The target is the ferredoxin component of a bacterial dibenzofuran dioxygenase. Its binding site is mostly loops, with acidic side chains around aromatic and aliphatic ones.

Target sequence: MTNNDVEVALPNVEGRTWRRACAAHDVPEDEGLCVGTLPPVSVFVTEGEYFCIDDTCTHETYSLADGWVADGFVECALHLAKFNLRTGEPLAPPATTAVAVHPVALVDGVLYVALPSAYLIKE

The starting minibinder, 68 residues long: GYTFQDLYNDVYNYTYNRIEYMTYRAAKRELMRLRRRYKALAFRVPRRARVRVIRLFKAFRKRLRALA

Predicted starting complex, target first:
Amino acid sequence: MTNNDVEVALPNVEGRTWRRACAAHDVPEDEGLCVGTLPPVSVFVTEGEYFCIDDTCTHETYSLADGWVADGFVECALHLAKFNLRTGEPLAPPATTAVAVHPVALVDGVLYVALPSAYLIKE
Amino acid sequence: GYTFQDLYNDVYNYTYNRIEYMTYRAAKRELMRLRRRYKALAFRVPRRARVRVIRLFKAFRKRLRALA
């Protein structure tokens, strides 16, 4: 029986599993990077801080990673709904329901996201 | 007047023909101008037409980042 230390030390988050998302340098500053989970999630960067939210706009099904990032919000390109990247809250109509927000960790240039255990991983 | 097809053609032309001859600042200014036109016209066209232009804007932004 071997009790090895994990090379990437991530804090335990109840009900969630850490998943490697991407290299931090792959995240563009003006849009998001979608991670292959189900439901899909996307990673964003603004002013040197990284965020992860569900990728599906709550107003109508469309990828938020394809939207525009400005002033701490992502704007869905389809219907122009804006969501706060930190809280997931919609700024104003047409969206009225927040998107789920997930913890992010940056370790040695790699981003990890803590997703609910029910989220599935695509190959 | 200026139509959604005109917008598609403009974004395409900047993305694939003009951007390599532009400064970062000039290209970014035109991107913002075309984005405003998109916002004014988008609700006049079906989803499929909007998605096509959104994909062109993504290509534009990728090339803009390469200029920076």
């Amino acid at each position: 029986m071997t009790n090895n230390d994990v090379e990437v030390a991530l804090p335990n988050v109840e009900g969630r599993t850490w998943r490697r998302a991407c290299a931090a340098h792959d995240v563009p500053e003006d849009e998001g990077l979608c991670v292959g989970t189900l439901p899909p999630v996307s990673v964003f960067v603004t002013e040197g801080e990284y965020f992860c939210i569900d990728d599906t706009c709550t107003h109508e099904t469309y990828s938020l990673a394809d939207g525009w990032v400005a002033d701490g919000f992502v704007e869905c390109a389809l219907h122009l709904a804006k969501f706060n990247l930190r809280t997931g809250e919609p700024l104003a109509p047409p969206a009225t329901t927040a998107v789920a927000v997930h913890p992010v960790a940056l370790v040695d240039g790699v981003l990890y996201v803590a997703l609910p255990s029910a989220y599935l991983i695509k190959e | 007047g200026y139509t959604f097809q005109d917008l598609y053609n403009d974004v395409y032309n900047y993305t694939y023909n003009r951007i390599e001859y532009m400064t970062y600042r000039a290209a970014k200014r035109e991107l913002m101008r075309l984005r405003r036109r998109y916002k004014a016209l988008a609700f006049r066209v079906p989803r499929r037409a909007r998605v096509r232009v959104i994909r062109l804007f993504k290509a534009f932004r990728k090339r803009l980042r390469a200029l920076a």

All structures and binding effects here are model predictions, and experiments might show otherwise. Each design mutates the incumbent, the best binder so far, and is compared with it.

What does glutamate in place of Arg50 do? Predicted affinity decreases sharply. The arginine, in helix 3, hydrogen-bonds to the backbone of target Leu78, whereas the mutant cannot be placed reliably. A negative charge may be unwelcome near this acidic site.

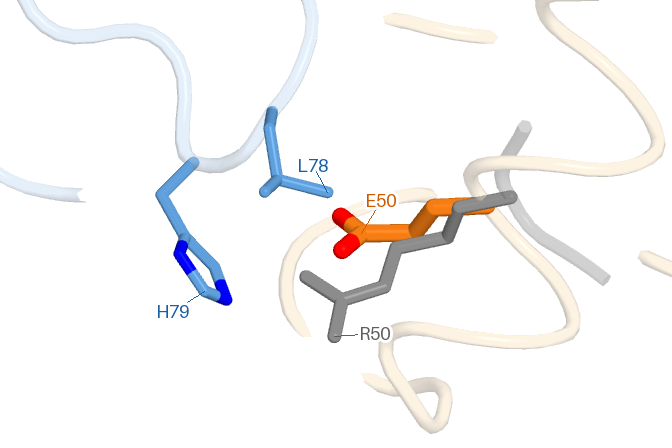
Glutamate (orange) in place of Arg50 (gray), with target Leu78 and His79 (blue). These views use one predicted model apiece and draw its polar contacts as dashes; the text follows the consensus of the predictions, so the two can differ.

What about arginine in place of Ala40, proline in place of Arg47 and isoleucine in place of Arg50? This is predicted to impair binding, and the binder's position becomes uncertain. Ala40 has no lasting contact, but Arg47 engages target Glu60, Thr61 and Leu78, so its loss may contribute.

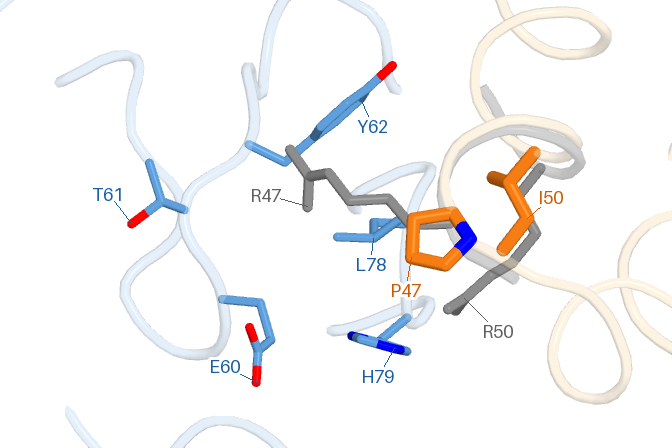
Proline and isoleucine in place of Arg47 and Arg50, with target Glu60, Thr61 and Leu78.

And glutamate in place of Arg50, histidine in place of Arg61 and glycine in place of Arg65? A much weaker binder is expected, with no dependable placement. Besides repeating the harmful glutamate, it removes the arginines that pair with target Glu31 and Asp30.

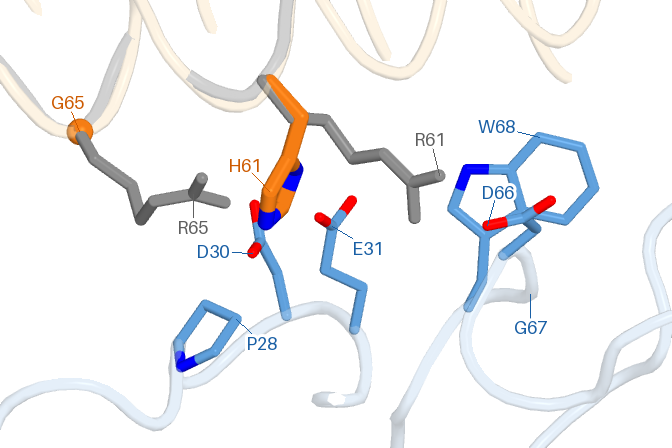
Histidine and glycine in place of Arg61 and Arg65, overlaid on the earlier pose, with target Asp30 and Glu31.

How does isoleucine in place of Arg50 fare alone? It is predicted to improve binding and becomes the incumbent. The hydrogen bond to target Leu78 gives way to a glancing touch, and binder Phe43 leaves target His79. These contacts do not explain the gain.

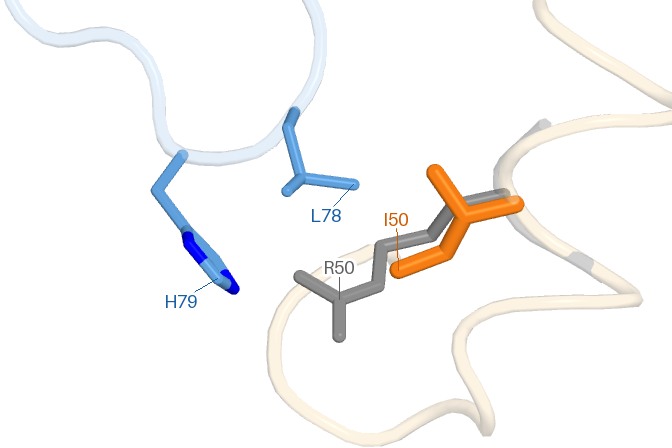
Isoleucine in place of Arg50, with target Leu78 and His79.

What follows from histidine in place of Arg35? The design is inferior by the score. This helix 2 position still rests against target Trp68 but loses its salt bridge to Glu75. Binder Arg61 also loses hydrogen bonds to the target backbone at Asp30 and Gly67; either loss could matter.

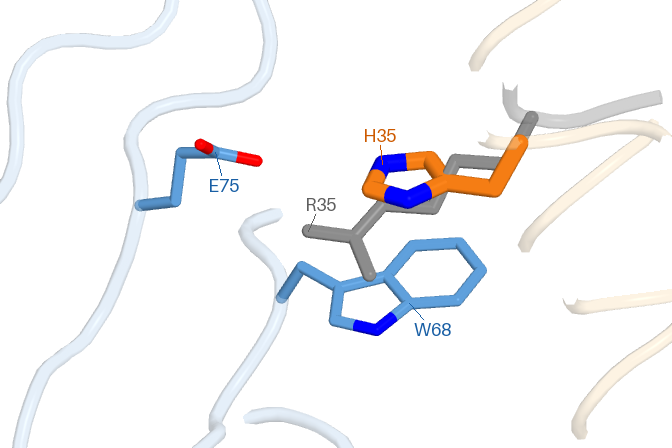
Histidine in place of Arg35, with target Trp68 and Glu75.

What happens with lysine in place of Ile54? Predicted affinity decreases greatly, and no clear binding mode emerges. From the middle of helix 3, the isoleucine nestles against target Tyr62 and Ala77, a largely nonpolar patch where burying a charge is probably costly.

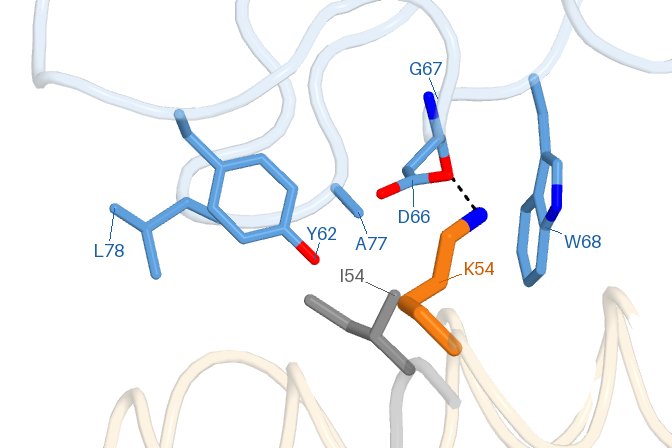
Lysine in place of Ile54, with target Tyr62, Ala77 and Leu78.

What of isoleucine in place of Leu31, histidine in place of Arg35 and lysine in place of Arg61? Predicted affinity increases, and all three are carried forward. Binder Ile31 retains contact with target Trp68, and His35 now hydrogen-bonds to target Trp68 and Glu75. Lys61 preserves the salt bridge to target Glu31 and the backbone bond to Gly67. Since histidine alone is harmful, its effect seems to depend on its companions.

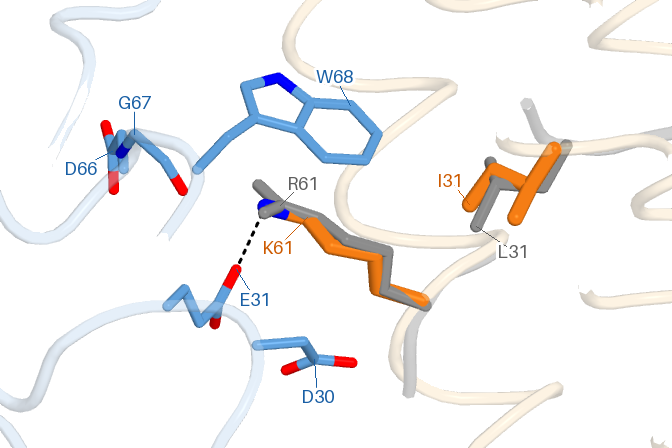
Lysine and isoleucine in place of Arg61 and Leu31, with target Glu31, Gly67 and Trp68.

How does glutamine in place of Ile54 compare? It is expected to give a weaker binder. Glutamine hydrogen-bonds to target Trp68 and still meets Ala77, but leaves Tyr62, while binder His35 loses its own bond to Trp68. The new polar contact apparently fails to repay those losses.

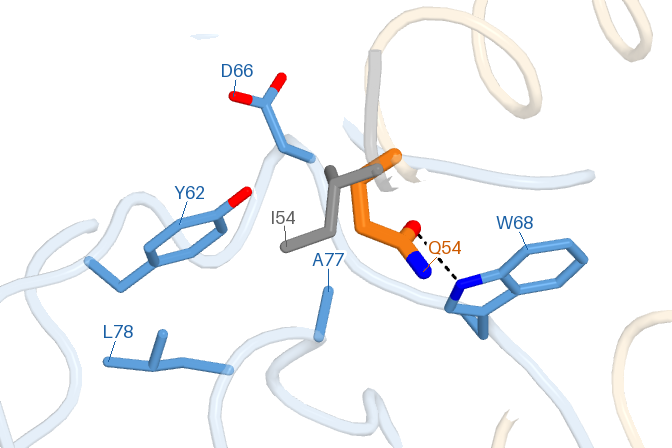
Glutamine in place of Ile54, with target Tyr62, Trp68 and Ala77.

What if arginine returns in place of Lys61? The reversal is predicted to impair binding. Both residues pair with target Glu31, but arginine bonds to the target backbone at Asp66 instead of Gly67. With charge unchanged, the slimmer lysine may fit better in this background.

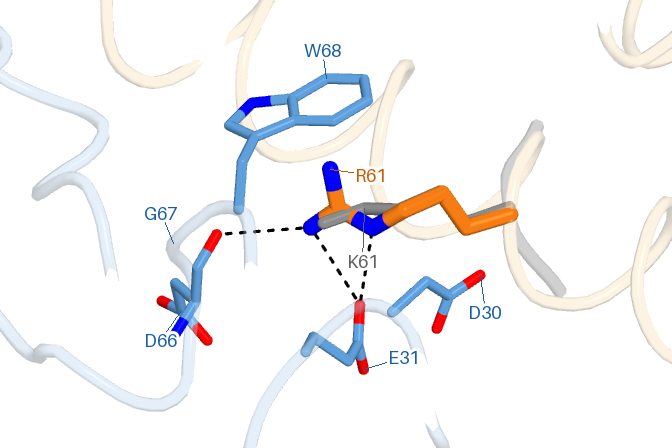
Arginine in place of Lys61, with target Glu31, Asp66 and Gly67.

What does arginine in place of Ala59 do? Predicted affinity is essentially unchanged, and the incumbent stays. Neither residue makes a persistent contact with the target, suggesting that extra positive charge offers little without a partner.

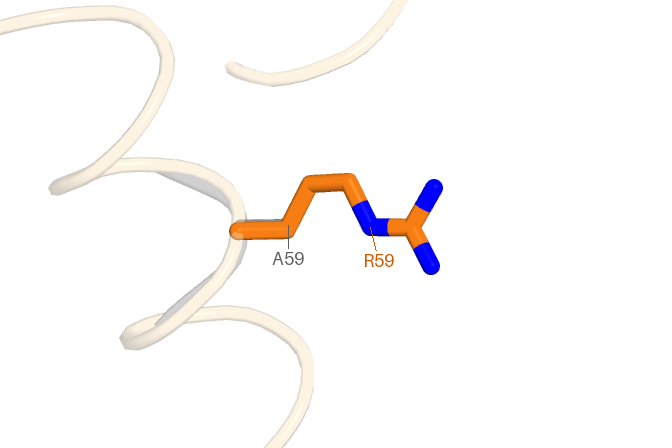
Arginine in place of Ala59, with no target residue near enough to draw.

And proline in place of Arg47, by itself? The design is far inferior by the score. Arginine forms a salt bridge with target Glu60, bonds to the Thr61 backbone and lies against Leu78. Proline, short and unable to donate hydrogen bonds, keeps none of this, which likely explains the drop.

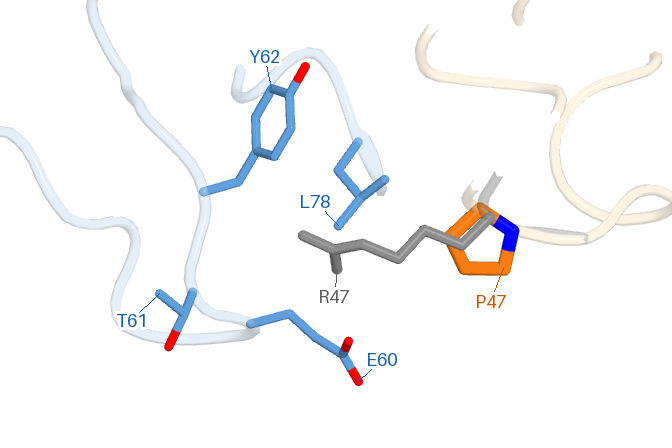
Proline in place of Arg47, with target Glu60, Thr61 and Leu78.

What comes of arginine in place of His35, glutamate in place of Tyr38 and proline in place of Arg47? Predicted affinity decreases steeply, leaving the docking uncertain. The tyrosine bonds to the backbone of target Ala77 and leans on Leu80. Losing it may hurt, though the proline alone could suffice.

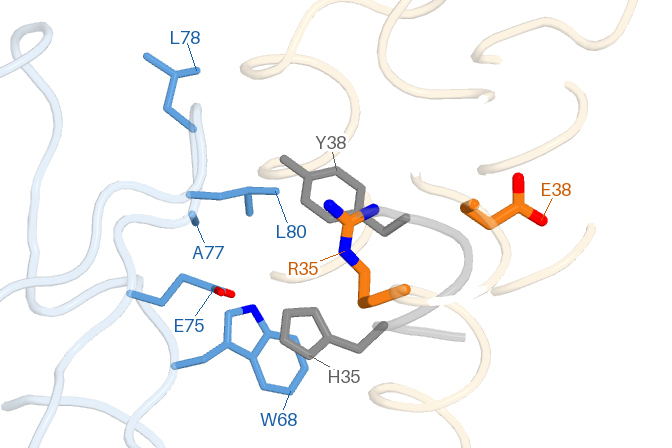
Arginine and glutamate in place of His35 and Tyr38, overlaid on the earlier pose, with target Trp68, Glu75 and Ala77.

How does alanine in place of Arg65 fare? It is predicted to impair binding severely. Near the end of helix 3, arginine touches target Pro28 and pairs with Asp30 and Glu31, all beyond alanine's reach. Binder Lys58 also loses its bridge to Glu31, suggesting an interdependent charge network.

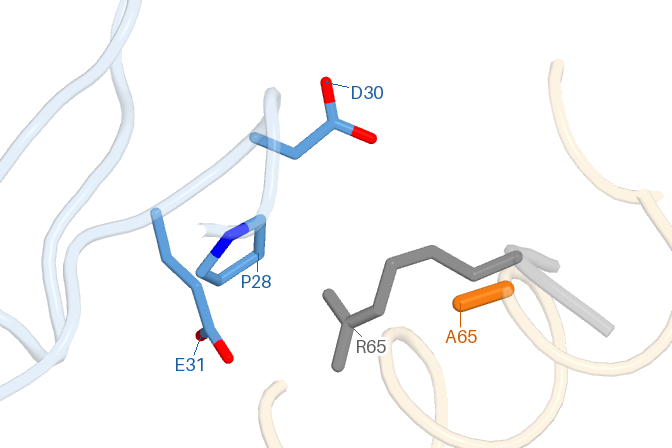
Alanine in place of Arg65, with target Pro28, Asp30 and Glu31.

What about leucine in place of Ile50? This is expected to be a stronger binder and becomes the incumbent. Either isomer contacts target Leu78, but now binder Tyr38 bonds to that residue's backbone and binder Ile54 touches it too. Moving the side-chain branch outward may let these neighbours settle closer.

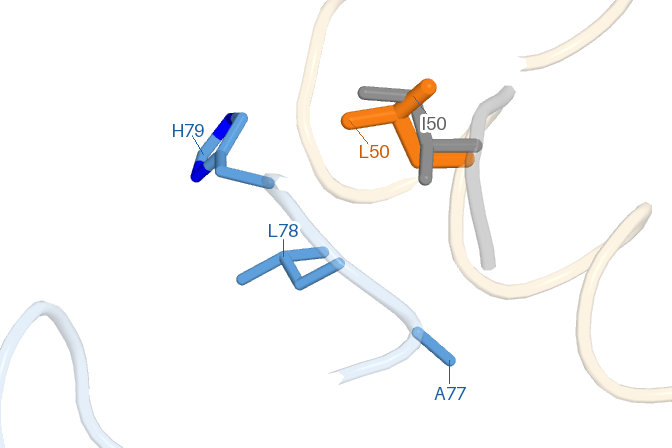
Leucine in place of Ile50, with target Ala77, Leu78 and His79.

What happens with phenylalanine in place of Ile54? Predicted affinity decreases greatly, and the complex has no reliable arrangement. Isoleucine fits among target Tyr62, Ala77 and Leu78, where a rigid ring is probably too bulky despite being nonpolar.

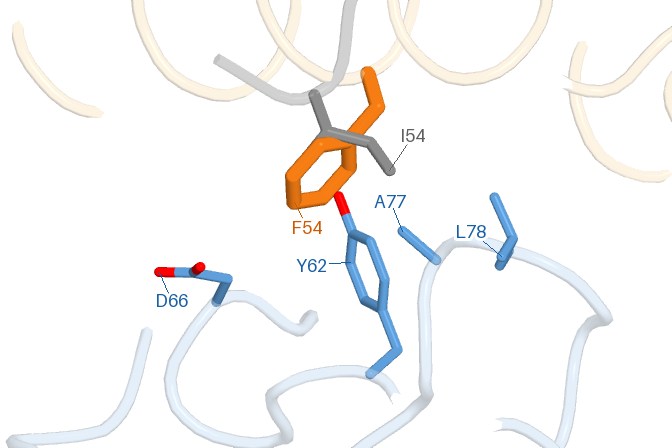
Phenylalanine in place of Ile54, with target Tyr62, Ala77 and Leu78.

And leucine in place of Lys39, leucine in place of Val51 and tryptophan in place of Phe57? The design is far inferior by the score and cannot be docked with confidence. Lys39's salt bridge to target Glu75 becomes impossible, and larger residues may crowd target Tyr62 and Trp68, which Val51 and Phe57 respectively touch. These effects cannot be separated.

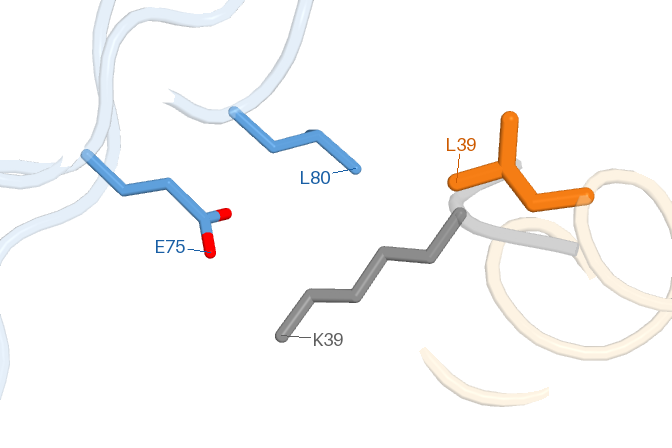
Leucine in place of Lys39, overlaid on the earlier pose, with target Glu75 and Leu80.

What does tyrosine in place of Arg65 do? A much weaker binder is expected. Tyrosine keeps contact with target Pro28 but forfeits the bridges to Asp30 and Glu31, and a new one from binder Lys28 to Asp30 does not compensate. As with alanine, the missing charge seems decisive.

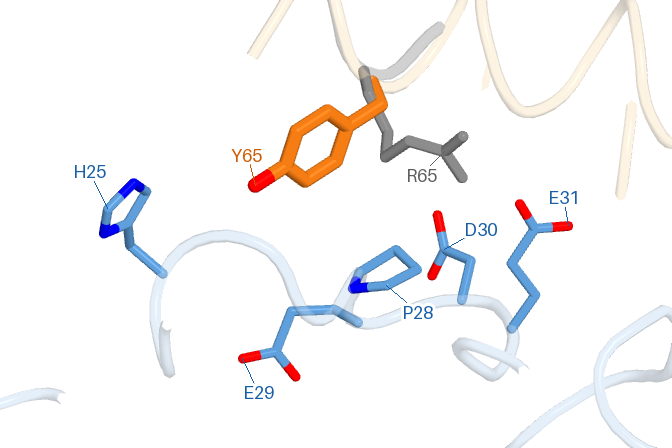
Tyrosine in place of Arg65, with target Pro28, Asp30 and Glu31.

What of methionine in place of Arg47, alanine in place of Ile54 and tyrosine in place of Phe57? Together they are predicted to impair binding greatly, with no trustworthy placement. Methionine cannot pair with target Glu60, alanine offers target Tyr62 less surface, and tyrosine adds a hydroxyl near target Trp68. Any might contribute.

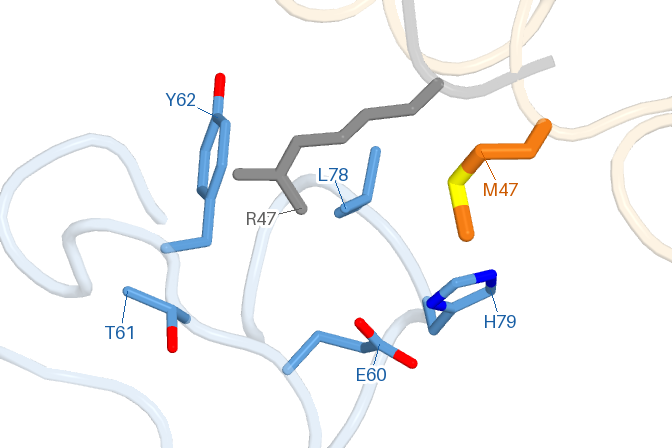
Methionine in place of Arg47, with target Glu60, Thr61 and Leu78.

How do phenylalanine in place of His35, leucine in place of Arg47 and serine in place of Lys61 fare? Predicted affinity decreases sharply, and the binding mode is unresolved. The replaced residues hydrogen-bond to target Trp68 and Glu75 and bridge to Glu60 and Glu31, so losses are plausibly spread across the site.

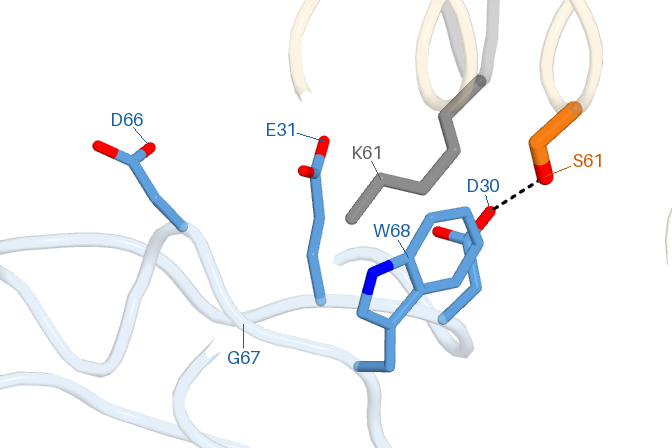
Serine in place of Lys61, with target Glu31, Gly67 and Trp68.

Which design is best overall? It has isoleucine in place of Leu31, histidine in place of Arg35, leucine in place of Arg50 and lysine in place of Arg61, and is far superior to the start by the score.

Its sequence: GYTFQDLYNDVYNYTYNRIEYMTYRAAKREIMRLHRRYKALAFRVPRRALVRVIRLFKAFKKRLRALA

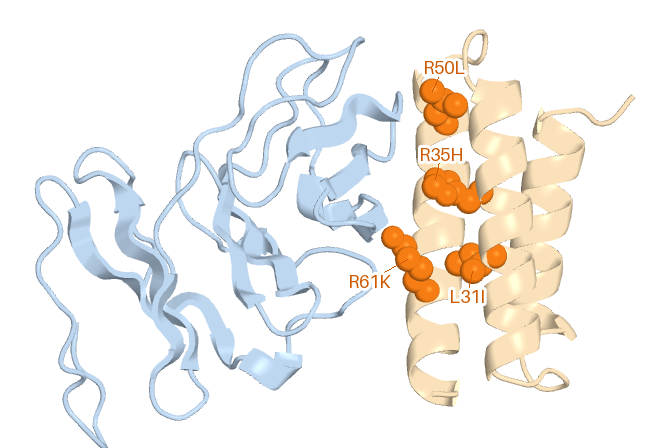
The final complex, with the target pale blue, the binder pale orange and the mutated side chains as orange spheres.

What, then, does this target want from a binder? The predictions favor a nonpolar centre flanked by well-placed positive charges. Binder Leu50, Val51 and Ile54 cover target Tyr62, Ala77 and Leu78, with isoleucine preferred at 54 over charged, polar or aromatic replacements. On one flank, binder Arg47 meets target Glu60; on the other, binder Lys58, Lys61 and Arg65 meet the acidic cluster of Asp30, Glu31 and Asp66.

Binder Ile31, His35 and Phe57 surround target Trp68, although histidine is favored only alongside its accompanying mutations. Binder Tyr38 and Lys39 add polar bonds and contact target Leu80, but neither is tested alone. The predictions argue against an acid at binder position 50 and against removing the arginine at 47 or 65, and they give no reward for the added charge at 59, away from the interface.